The target is corrinoid adenosyltransferase from the Terrabacteria group, and the chain shown may be only one domain of it.

Target sequence: MKIYTKKGDHGQTSLLNERVSKTDLRIEINGQIDELLVELAMFIEAIKEKGEDNIYLQLKAIYRDLFKLMSIIADKQKVLNLSINDTDITKLEQTIDSLSAHLPPLNSFIYYMGTKEAMVCQKIRAKVRGVERLMVHLFETDELDERILMYLNRLSDYFYTLGRYLNVLSGYEEEKLIL

Starting nanobody: QVQLQESGGGLVMTGGSLRLSCAVSGRTSSILVMAWFRQAPGKEREFVSGMESILGLKYSADSVKDRFTISRDKTKNTVYLQMNSLKPEDTAVYYCAATTRGGRGSVKSPSGYWYWGQGTQVTVSS

The structures and the outcomes below were all computed, none measured, so every statement about binding is a prediction drawn from models. Residues are numbered sequentially along each chain.

The first design carried the mutation S106G, in the nanobody's CDR3, and the modelled interface improved greatly. In the starting nanobody, the S106 side chain hydrogen-bonded to the backbone of the target's S170. G106 has no side chain to do this and only lightly touched the target's V168, L169, S170 and G171. Elsewhere, the backbone of the binder's T100 gained a hydrogen bond to the target's H102. One bond lost and one gained do not explain so large a gain; perhaps the smaller residue simply suited this tight spot better. S106G was carried forward as the new reference.

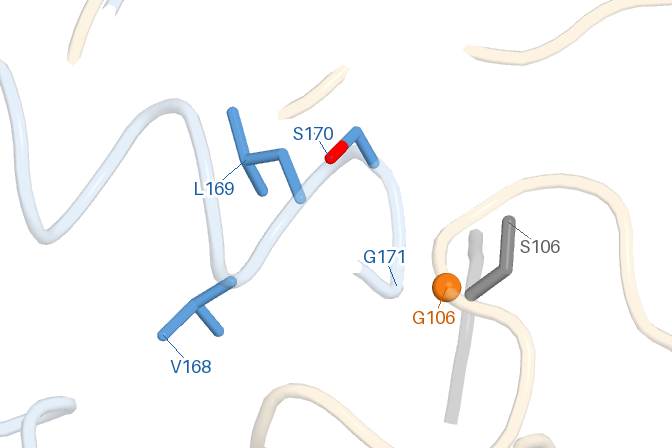
S106G in close-up, with the old side chain gray, the new residue orange and the target's V168, L169, S170 and G171 blue. The close-ups each come from a single predicted structure, whose polar contacts are dashed; the text goes by what most predictions agree on, which may be fewer bonds.

The second design combined E52D and L57N, both in CDR2, and the modelled interface deteriorated greatly. In the reference, the binder's E52 hydrogen-bonded to the target's Y165 and packed against Y165 and L169, while the binder's L57 lay against the target's K50. The model could not place either new residue with confidence, so there are no new contacts to read. D is shorter than E, and N is polar where L is greasy; either change could have hurt, and the pair does not separate them. The reference was kept.

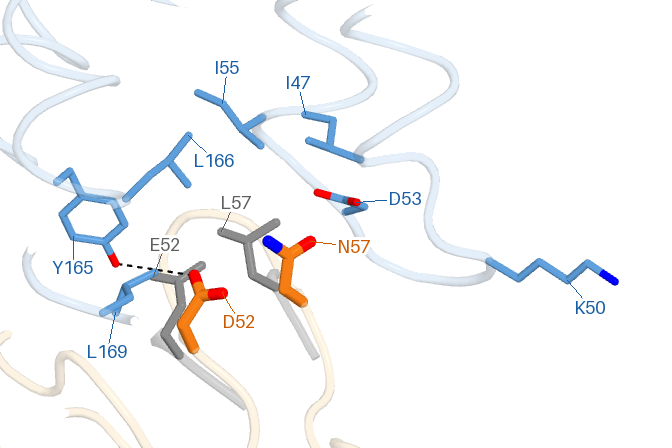
E52D and L57N in close-up, with the target's I47, K50, D53, I55, Y165, L166 and L169.

Next came E52S together with G102P, the latter in CDR3. Again the modelled interface was much worse than the reference. S52 still hydrogen-bonded to the target's Y165 and packed on L169, but it no longer packed on Y165. P102 gained packing on L169, where G102 had only brushed V168. The binder's L32 and R101 also picked up contacts, with the target's L169 and P104, while T100 lost its backbone bond to H102. Since the bond to Y165 survived, its loss cannot be the explanation; the smaller side chain's poorer cover of Y165 may be. The reference did not change.

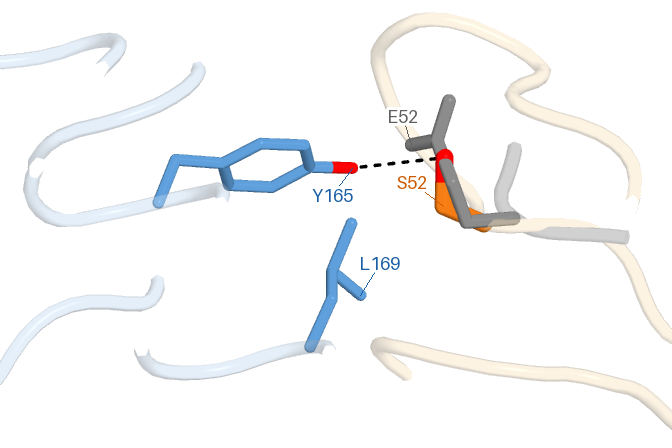
E52S in close-up, from the design that also carried G102P, with the target's Y165 and L169.

The fourth design tested E52S alone, and the modelled interface once more deteriorated greatly. This time S52 kept only its packing on the target's L169, losing both the hydrogen bond to Y165 and the packing there. L32 moved onto L169, and the T100 backbone bond to H102 disappeared. The mutation was therefore enough by itself to do the damage, plausibly because S is too small to cover Y165 as E does. G102P's own effect remained unknown, and the reference stood.

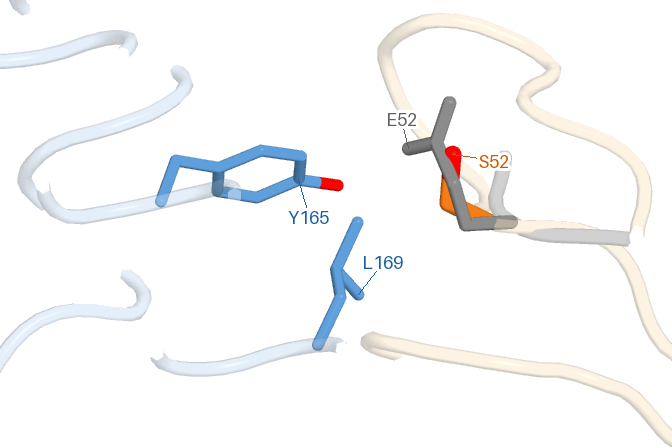
E52S alone in close-up, with the target's Y165 and L169.

L57I and G106S were then made together, and the result was a large deterioration of the modelled interface. I57 still packed on the target's K50. S106 lightly touched S170 and G171 but did not recover the hydrogen bond seen in the starting nanobody, and T100 lost its bond to H102. G106S undid the first design's mutation, which could account for a large loss on its own; what L57I added cannot be told from this pair. The reference was unchanged.

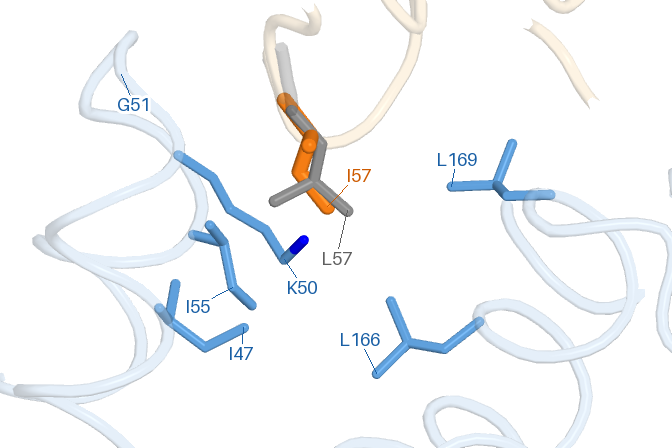
L57I in close-up, from the design that also carried G106S, with the target's I47, K50, G51, I55, L166 and L169.

The sixth design joined L32I, in CDR1, with G102P, and the modelled interface improved. I32 packed on the target's H102 and Y165 just as L32 had. P102 packed on V168, which G102 had barely met. In CDR2, the backbone of the binder's I54 gained a hydrogen bond to the target's N54 but I54 left Y165, while L55 reached L162 and L57 reached I55. A nonpolar proline against a valine is a sensible match, though the two mutations were never separated and neither can take the credit. Both were carried forward in the new reference.

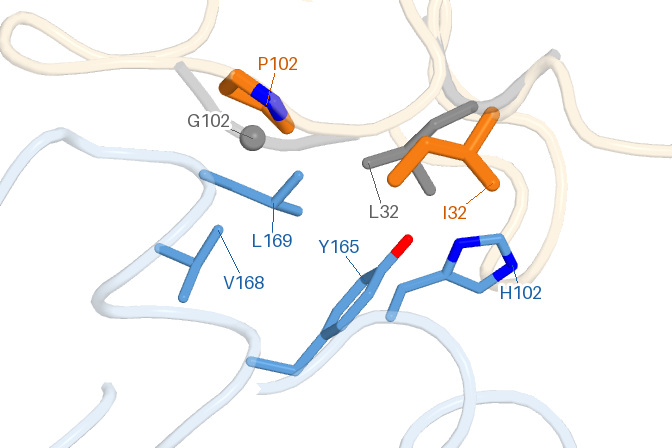
L32I and G102P in close-up, with the target's H102, Y165, V168 and L169.

P102E followed, and it made the modelled interface worse. E102 still packed on the target's V168, and the binder's I54 regained Y165, but the T100 backbone bond to H102 was lost. A charged side chain gains little from a greasy valine, which may be the reason. The reference kept P102.

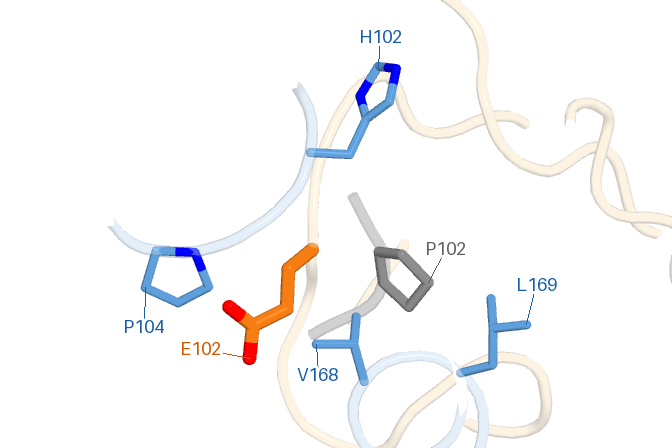
P102E in close-up, with the target's H102, P104, V168 and L169.

With E52V, the modelled interface deteriorated, though less severely than with E52S. V52 packed on the target's L169 but neither bonded to nor packed on Y165. I54 moved back onto Y165, and T100 lost its bond to H102. V is nonpolar, yet like S it is smaller than E, so the lost cover of Y165 again fits the outcome. E52 stayed in the reference.

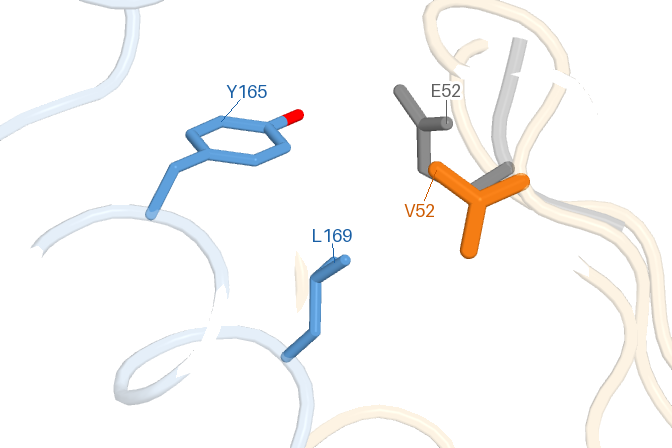
E52V in close-up, with the target's Y165 and L169.

P102S also left the modelled interface worse. The S102 side chain made a hydrogen bond to the backbone of the target's V168, but the packing on V168 was gone; I54 gained packing on Y165. The new bond evidently did not make up for the change, perhaps because a small polar residue offers V168 little nonpolar surface. The reference remained as it was.

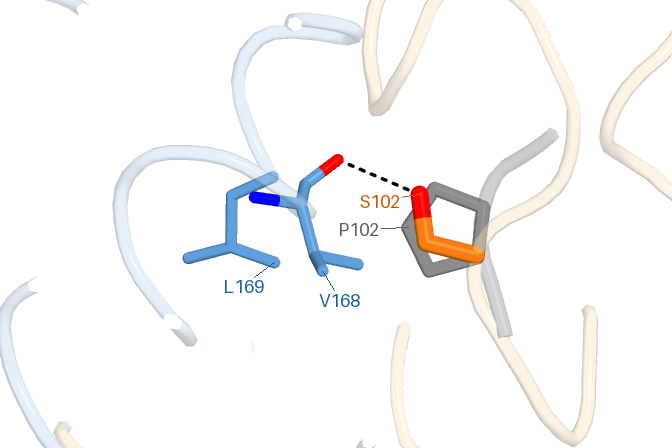
P102S in close-up, with the target's V168 and L169.

The tenth design paired L55G, in CDR2, with R104E, in CDR3, and the modelled interface deteriorated greatly. The binder's L55 had packed on the target's I55, L99, L162 and Y165; G55 kept only the backbone-to-backbone hydrogen bond with I55. R104 had formed a salt bridge with the target's E173, whereas E104 held no steady contact. One mutation removed a greasy side chain and the other set a negative charge near another, so both losses make sense, but their shares cannot be divided. Neither was adopted.

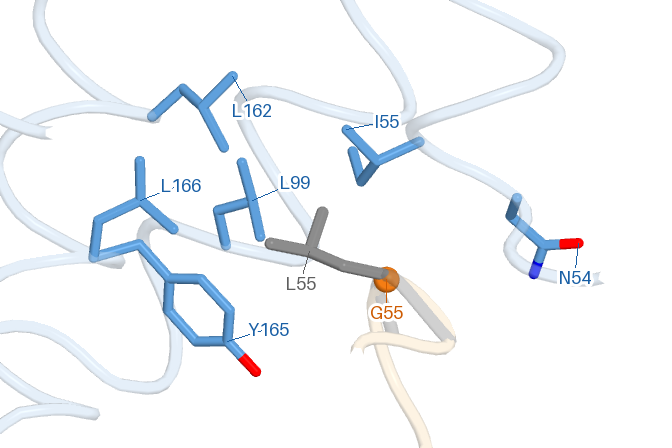
L55G in close-up, from the design that also carried R104E, with the target's N54, I55, L99, L162, Y165 and L166.

E52F and T100S were tried together next, and the modelled interface was again far worse. Neither F52 nor S100 could be placed with confidence, so the reference's contacts, E52 with the target's Y165 and L169 and the T100 backbone with H102, had no dependable replacement. F is large and aromatic but lacks E's charge and hydrogen-bonding groups, which may matter here. The pair leaves the blame undivided, and the reference held.

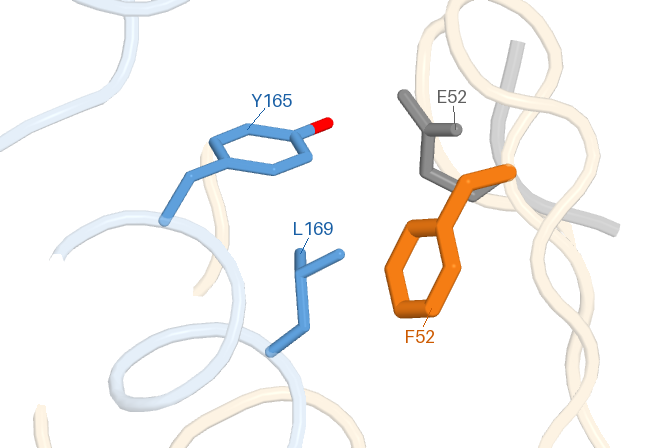
E52F in close-up, from the design that also carried T100S, with the target's Y165 and L169.

L57I, now on its own, caused the modelled interface to deteriorate. L57 had packed on the target's I47, K50 and I55; I57 kept only K50. The two side chains are equally greasy and similar in size, so the difference probably lies in their shape. L57 was retained.

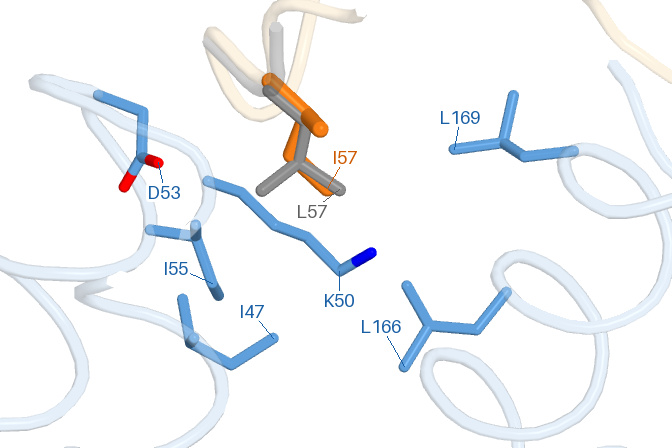
L57I alone in close-up, with the target's I47, K50, D53, I55, L166 and L169.

P102M left the modelled interface about the same. M102 packed on the target's V168 and also on L169, while L55 lost L162 and T100 lost its bond to H102. Another nonpolar side chain seems to serve here about as well as proline. With no clear gain, the reference kept P102.

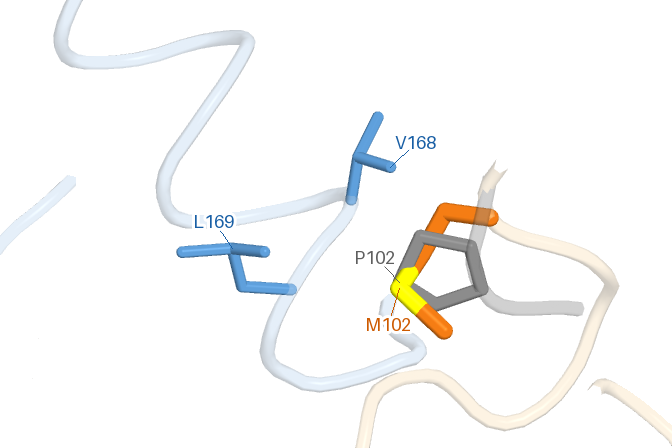
P102M in close-up, with the target's V168 and L169.

I32L and G106S, made together, worsened the modelled interface. L32 kept the target's H102 but lost Y165, and S106 packed on S170. I54 gained Y165 and P102 gained H102, yet the T100 bond to H102 and the R104 salt bridge with E173 both vanished. Losing a salt bridge between opposite charges could well be costly, but which mutation was responsible is unresolved. The reference stayed put.

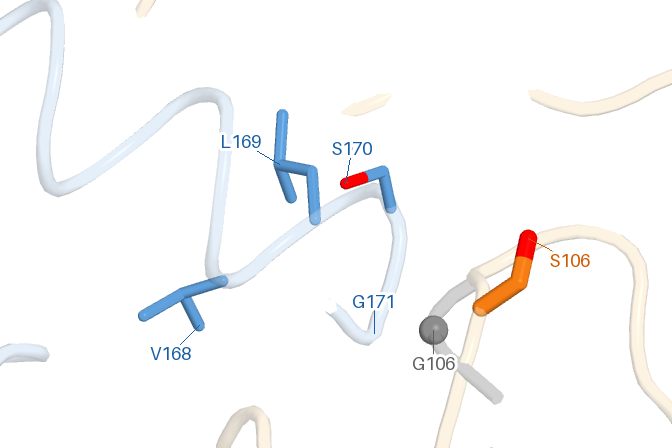
G106S in close-up, from the design that also carried I32L, with the target's V168, L169, S170 and G171.

The last design carried I54Q, in CDR2, and its modelled interface deteriorated. I54 had packed on the target's S98 and L99. Q54 kept the backbone bond to N54 and the packing on L99, added H102 and Y165, and hydrogen-bonded to H102, but S98 was lost. Elsewhere L57 left I55, T100 lost its bond to H102, and R104 lost its salt bridge with E173. Q's polar side chain may suit this partly greasy patch less well than I.

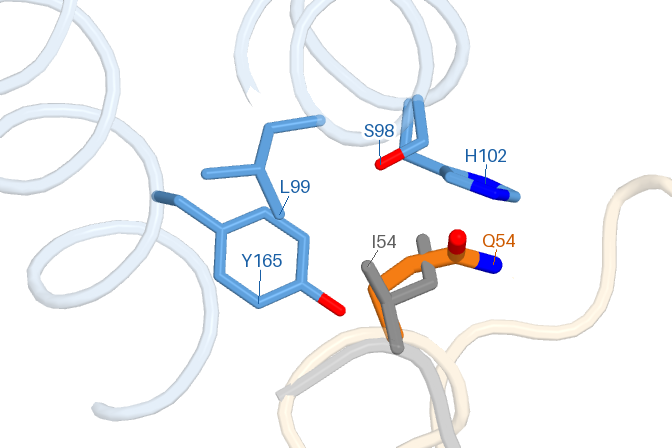
I54Q in close-up, with the target's S98, L99, H102 and Y165.

The best design overall was therefore the sixth, which carries S106G, L32I and G102P, and its modelled interface is greatly improved over the starting nanobody's.

Final nanobody: QVQLQESGGGLVMTGGSLRLSCAVSGRTSSIIVMAWFRQAPGKEREFVSGMESILGLKYSADSVKDRFTISRDKTKNTVYLQMNSLKPEDTAVYYCAATTRPGRGGVKSPSGYWYWGQGTQVTVSS

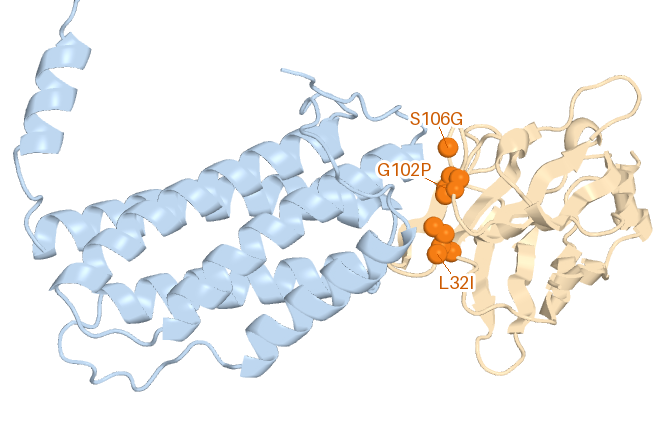
The whole final complex, with the target pale blue, the binder pale orange and the side chains that differ from the start shown as orange spheres.

For this target, the predictions favor a CDR2 that presents greasy side chains to the helices, with one acidic residue among them. Position 52 is the clearest case: E was favored over every replacement, and S and V each failed alone, so small side chains facing Y165 and L169 are best avoided. At 57, L was favored over the closely related I. At 54, I was favored over Q, the only alternative tried. L55 fills a nonpolar pocket of contacts, but its loss was tested only alongside that of R104, whose positive charge suits E173.

In CDR3, position 102 favors a nonpolar side chain against V168: P and M came out level, while E and S did worse. G is favored at 106, though the contacts do not say why. I at 32 is only tentatively favored over L, because the two were never compared without a second mutation. The T100 backbone bond to H102 is worth keeping, but it is a poor guide by itself: it was lost with P102M at no clear cost and persisted in some weaker designs.